A tyrosine on one strand of the target, a transposase IS200-like domain-containing protein, lies at the centre of this site. A 64-residue minibinder pairs its second strand with that strand and rests its second helix on the neighbouring sheet. All structures and binding outcomes here come from computation, and none has been measured.

Target sequence: MPRTPRLDITGAAQHVVQRGNDRQACFFRELDYLRYLQELREAALKLDCRVHAYVLMTNHVHLLVTPGTAGAIGRLMQTVGRRYVRALNDTLGRKQGSE

Starting binder: PKFYRYTGPKLPKAVRKKLKKLMKKAKRKGKPIIIVVPDLDGLTEEEVERALLAMVEQAMADLD

A model of the two together, with the target as the first chain:
């Protein structure tokens, strides 16, 4: 099913909030926050998003982002979320891996 | 492990005051918070102040 992207005003900074609606966007240790930042920086470069500011909280992420193309913010958040959850599981060994 | 960190350039005075309050509230609530401002290029000072104040205000509410 195609998703209709949020209306992005390219070249204009937008405040984006990502909320953990379950157990996904949680940060448990300092390394978790650093890993999220790494994933965010890499994805933003690839997707032509300029991230001006971010606030990382236990169950919330706030971003100030200027998209370079329509739909880029949605793609950014999807990519970062997916890559971060994978990295989190690998780092923490959450019931699926080793220590 | 609790940590409360800001990384970034010098921000407008009004934003710095709100950030300080946000960090203090996060410490009081025992909720870790990291704030990073890596790139303000392309924003006017007014845009920076407005956007960051709004963002910090919403983050303050999220701590409640």
């Amino acid at each position: 099913m195609p998703r209709t992207p949020r209306l992005d005003i390219t070249g204009a900074a937008q405040h984006v909030v990502q909320r953990g609606n379950d157990r996904q966007a949680c940060f448990f240790r300092e390394l978790d926050y650093l890993r999220y930042l790494q994933e965010l920086r890499e994805a933003a470069l690839k997707l032509d998003c300029r991230v001006h500011a971010y606030v990382l909280m236990t169950n919330h992420v706030h971003l100030l982002v200027t998209p370079g193309t329509a739909g880029a913010i949605g793609r950014l958040m999807q990519t970062v979320g997916r890559r971060y959850v994978r990295a989190l599981n690998d780092t923490l060994g959450r019931k699926q891996g080793s220590e | 492990p609790k940590f409360y960190r800001y990384t970034g350039p010098k921000l407008p005075k009004a934003v710095r005051k709100k950030l300080k309050k946000l960090m203090k509230k996060a410490k009081r609530k025992g909720k870790p918070i990291i704030i990073v401002v890596p790139d303000l290029d392309g924003l006017t000072e007014e845009e920076v102040e407005r956007a960051l104040l709004a963002m910090v205000e919403q983050a303050m509410a999220d701590l409640d």

At the start, binder V36 and I34 make backbone hydrogen bonds with target Y54, that central tyrosine, and target L56. On the helix, binder M55 sits among target H15, A53, V55, H62, L63 and L64. Each step edits the template, meaning the best design so far. Residues belong to the binder unless marked as the target's.

## Step 1: I33->M, Q58->N, L63->V

Relative to the template, these edits are predicted to weaken the association with the target. On the pairing strand, M33 covers target V55 and M57 as isoleucine does. Both helix edits shorten a side chain: N58 keeps target H15 but loses target H62, and V63 no longer reaches target M57. Lost helix packing may be the cost, though no edit is isolated.

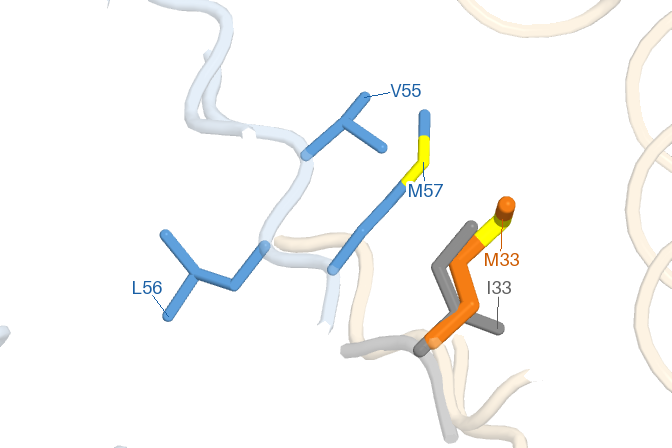
I33->M beside target V55, L56 and M57, with the old side chain gray, the new one orange and target residues blue. Throughout, dashed lines are the polar contacts of just the one model drawn; a bond that most other predictions lack is treated as absent in the text.

## Step 2: I35->V, V36->T

Predicted effect on affinity of this pair: strongly detrimental. In the template, these strand residues lie against target V55 and Y54. The edits trim one hydrophobic side chain and make the other more polar, but the variant cannot be placed reliably on the target, so its contacts offer no explanation.

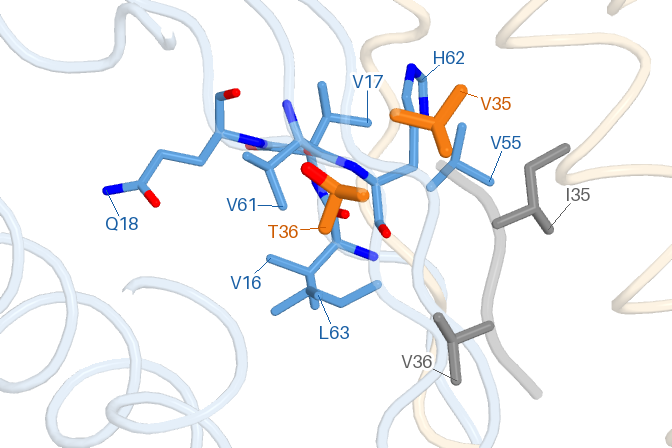
I35->V and V36->T, overlaid on the template's pose, with target V17, V55 and H62 among the residues drawn.

## Step 3: A54->I, L63->Y

Following these two helix edits, modelled binding is reduced. A54 grazes target H15, whereas the larger I54 finds no lasting partner. Y63 stays on target M57, but neighbouring D62 loses its hydrogen bond to target H62. The added bulk may shift how the helix sits.

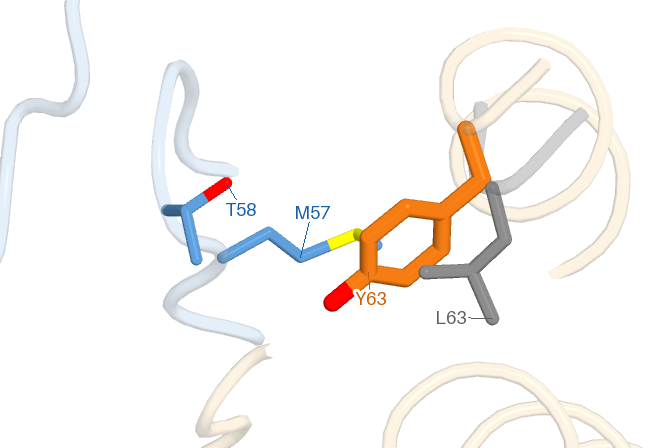
L63->Y with target M57 and T58.

## Step 4: V36->M, V37->E, A54->L

With these edits, the binder is predicted to hold the target far less tightly. M36 preserves the backbone bond and packing with target Y54, while E37 and L54 only brush the target. Despite some gains elsewhere, F3 leaves target Y33, P38 leaves target H52, and R5 loses its salt bridge to target E30. A longer side chain and a new charge may unsettle the strand's surroundings.

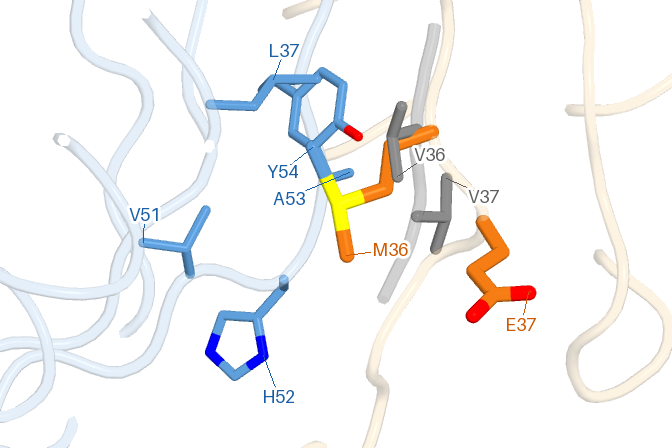
V36->M and V37->E near target H52, A53 and Y54.

## Step 5: V36->T, Q58->S

Relative to the template, this pair strengthens the computed association. Threonine has valine's branched shape, which suits a strand, and T36 keeps the backbone bond and packing with target Y54 while adding another hydrogen bond to it. S58 gives up most of glutamine's contact with target H15 and H62, and the R5 salt bridge disappears.

The new hydrogen bond may help, but T36 is also present in step 2, so any benefit seems to depend on context. Both edits enter the template.

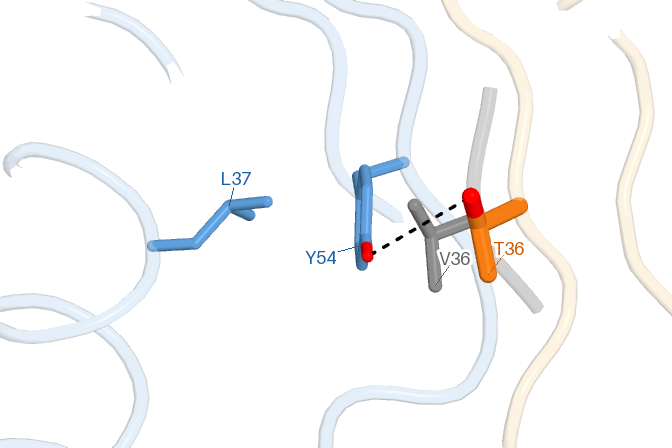
V36->T with target L37 and Y54.

## Step 6: P32->Q, L52->I

Expected effect on affinity of these edits: strongly detrimental. In the loop before the pairing strand, Q32 turns proline's faint contact with target Y33 into a hydrogen bond. I52, like leucine, only skims target A53 and L64. The contacts do not explain the drop. Losing proline's rigidity, or putting a beta-branched residue in the helix, might strain the binder's own fold.

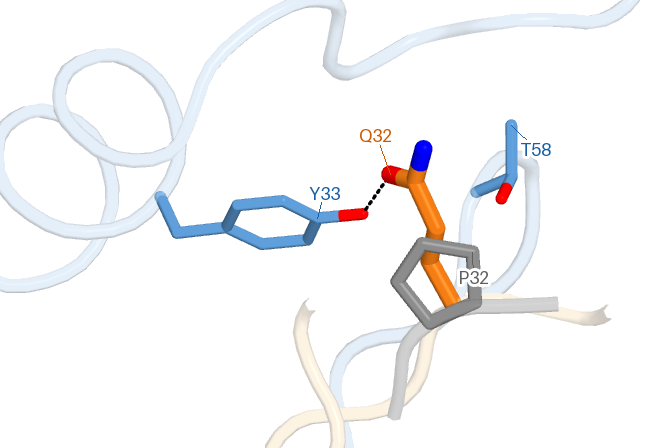
P32->Q near target Y33 and T58.

## Step 7: I34->Q, M55->Y, L63->Q

Following these edits, predicted binding is greatly reduced, and no dependable arrangement of the complex emerges. In the template, I34 lies on target Y33, L63 on target M57, and M55 among target H15, A53, V55 and H62. Making two hydrophobic contacts polar while replacing a flexible chain with a rigid ring plausibly disrupts strand and helix together.

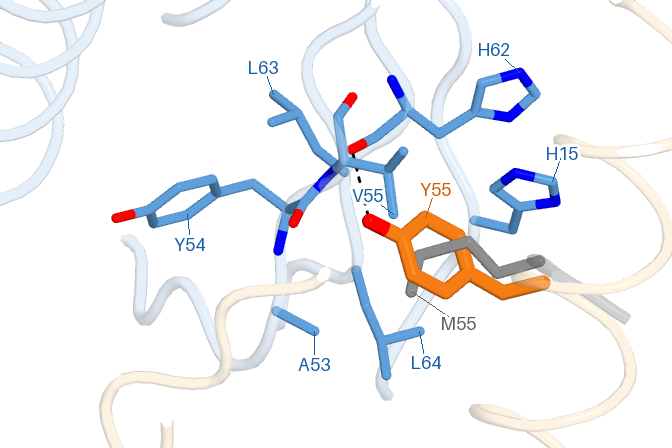
M55->Y with target H15, A53, V55, H62 and their neighbours.

## Step 8: D39->N, M55->F, S58->Y

Relative to the template, these edits greatly weaken the modelled association. In the loop after the strand, neutral N39 loses aspartate's salt bridge to target R50. F55 keeps methionine's partners and adds target Y54, L63 and L64, while Y58 settles against target H15. Wider contact need not mean a better fit: two aromatic rings may crowd the space between helix and sheet.

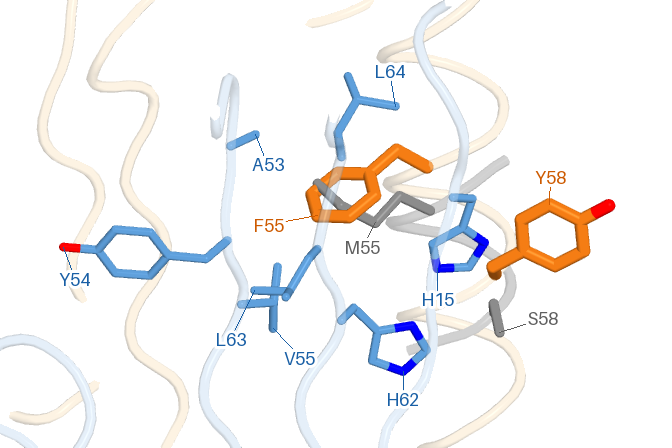
M55->F and S58->Y facing target residues including H15, V55, H62 and L64.

## Step 9: P38->I, A51->L, A54->V

Predicted effect on affinity of these edits: beneficial. Proline has no backbone NH to donate. Its replacement, I38, makes a backbone hydrogen bond with target H52 and extends its packing to target V51. D39 also gains a bond between its backbone and that of target H52, suggesting that the strand pairing lengthens.

On the helix, L51 reaches target A13 as well as L64, and V54 rests against target H15, which alanine only grazes. The R5 salt bridge returns too. Backbone pairing and hydrophobic filling may both contribute, and all three edits enter the template.

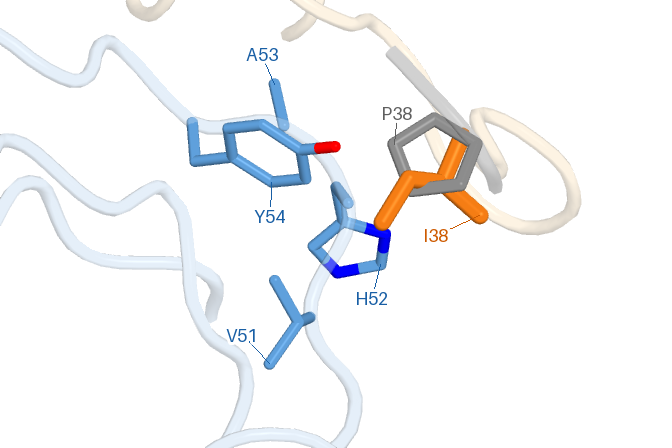
P38->I along target V51, H52, A53 and Y54.

## Step 10: I35->V, D41->E

With this pair, the binder is expected to bind about as tightly as before. V35 still meets target V55, so the smaller hydrophobic side chain seems sufficient in this template. Loop residue E41, like aspartate, stays at the fringe of target R50 and H52. Neither edit is kept.

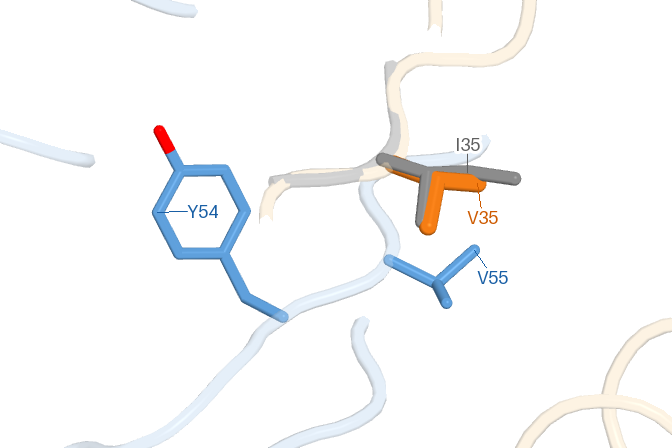
I35->V beside target Y54 and V55.

## Step 11: K20->R, D39->G

Relative to the template, these edits leave the predicted association essentially unaltered. Position 20, on the first helix, has no stable target partner in either form. G39 loses the salt bridge to target R50 but retains the backbone bonds to target H52. That bridge therefore looks dispensable here, which points toward the aromatic edits as the likelier trouble in step 8. The template stands.

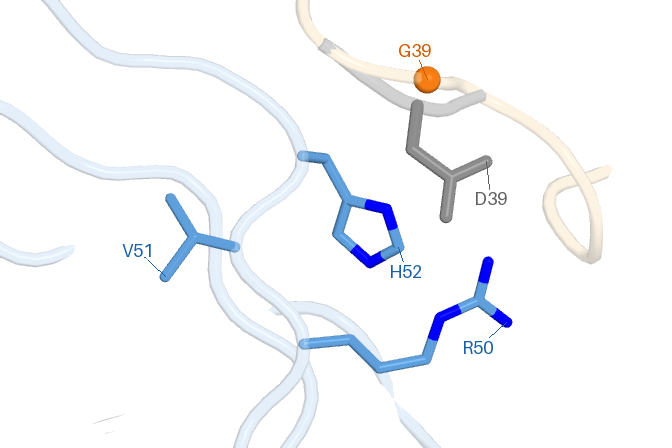
D39->G with target R50, V51 and H52.

## Step 12: P1->Q, I33->V

Effect on affinity of this pair: little or none expected. Q1 loses a marginal contact with target E30. The shorter V33 holds target M57 but lets go of target V55. Elsewhere, D41 forms a salt bridge with target R50 and A59 meets target M57, with no clear net gain. The edits are not carried forward.

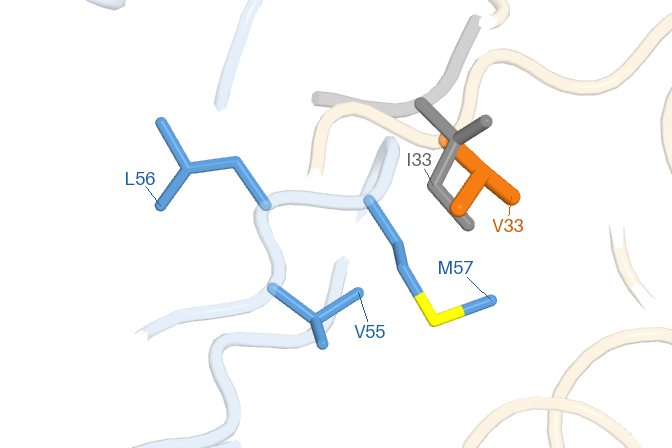
I33->V near target V55, L56 and M57.

## Step 13: P32->I, I35->K, D62->L

Following these edits, computed binding is sharply reduced. In the current template, D62 makes a salt bridge with target R19, a hydrogen bond with target H62, and packing contacts with target M57 and H60. Leucine cannot make the polar bonds and keeps only target H60.

K35 brings a charged side chain against hydrophobic target V55, and T36 loses its extra hydrogen bond to target Y54. I32 gains packing on target Y33, but removes the proline, as in step 6. Any of the three edits could contribute.

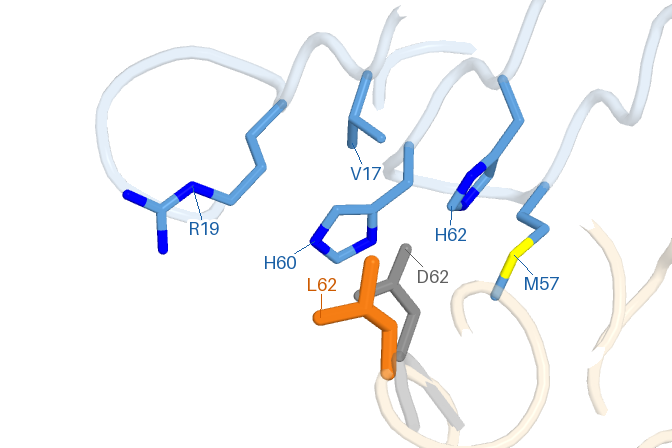
D62->L among target V17, R19, M57, H60 and H62.

## Step 14: P1->Q, I33->V, I35->V

With these edits, the modelled binder appears to bind about as tightly as the template. Q1 again has no lasting contact, V33 keeps only target M57, and V35 stays on target V55. Both strand positions seem to tolerate trimming at once while they remain branched and hydrophobic. The template is unchanged.

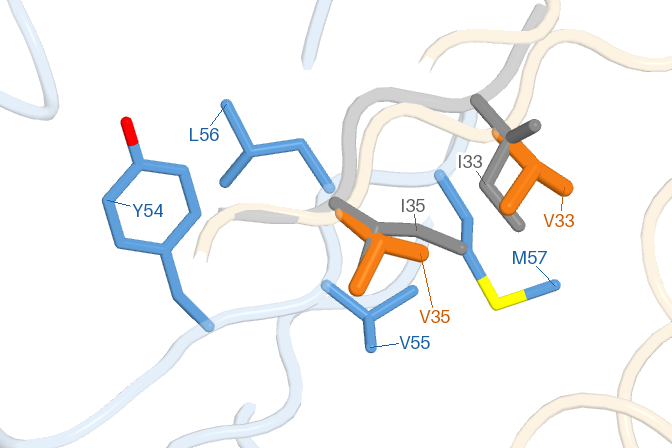
I33->V and I35->V along target Y54, V55, L56 and M57.

## Step 15: I33->H, L51->H, M55->E

Relative to the template, these edits are predicted to weaken the association severely. The variant's position on the target is too uncertain to read contacts from. In the template, I33 covers target V55 and M57, L51 covers target A13 and L64, and M55 meets target H15, V55 and H62. Burying polar rings and a carboxylate against this largely hydrophobic surface is probably costly, because they must shed bound water.

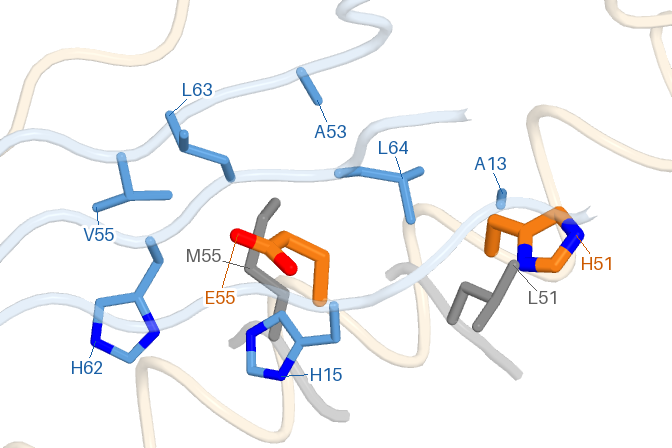
M55->E and L51->H with target residues including A13, H15, V55 and L64.

## Step 16: D62->S, L63->F

Effect on affinity of these edits: essentially none expected. S62 loses the salt bridge to target R19 but preserves the hydrogen bond to target H62 and the packing with target M57 and H60. F63 takes leucine's place on target M57. Alongside step 13, this suggests that a small hydrogen-bonding side chain at position 62 matters more than charge. The template is retained.

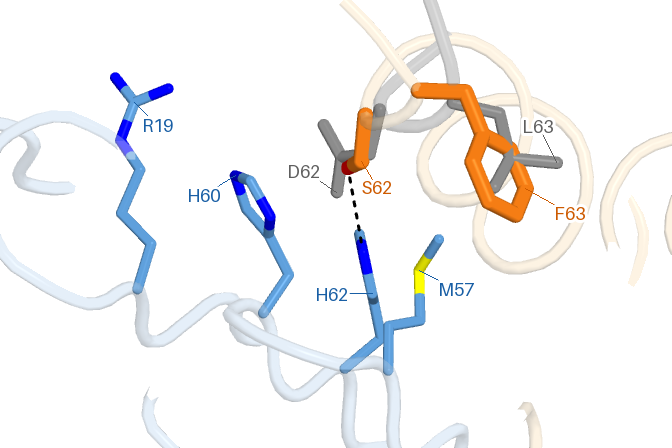
D62->S and L63->F near target R19, M57, H60 and H62.

## The resulting design

The best design overall comes from step 9 and carries V36->T, P38->I, A51->L, A54->V and Q58->S. It is predicted to bind far better than the starting binder, and its interface is modelled with confidence.

Final binder: PKFYRYTGPKLPKAVRKKLKKLMKKAKRKGKPIIITVIDLDGLTEEEVERLLLVMVESAMADLD

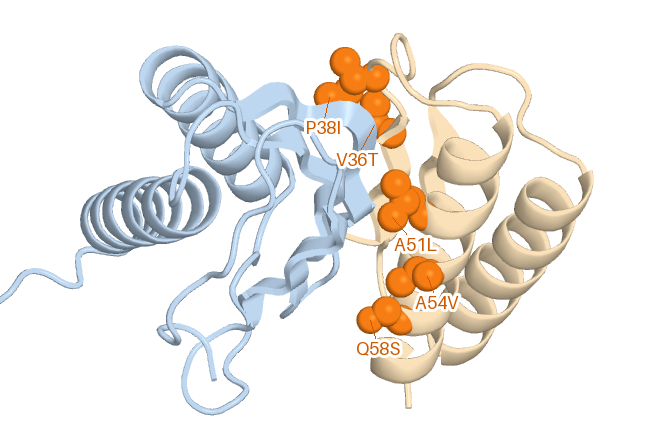
The whole final complex, with the target pale blue, the binder pale orange and side chains that differ from the start as orange spheres.

The predictions favor a binder strand whose backbone pairs with target L56, Y54 and H52, here through I34, T36, I38 and D39. Threonine at 36 offers target Y54 both packing and a hydrogen bond, while isoleucine at 38 supplies a backbone NH and hydrophobic surface. Each arrives with other edits, so their separate worth is uncertain. Positions 33 and 35 accept isoleucine or valine over target V55 and M57.

On the helix, the predictions favor moderately sized hydrophobic residues: leucine at 51 against target A13 and L64, valine at 54 against target H15, and flexible methionine at 55. Position 58 can be small, 62 suits aspartate or serine bonding to target H62, and 63 accepts leucine or phenylalanine. The salt bridges to target R50 and R19 each appear optional.

The changes to avoid, all inferred from combined edits, are aromatic or charged residues at 55, polar replacements at 33, 34, 35 and 51, a purely hydrophobic residue at 62, and removal of P32.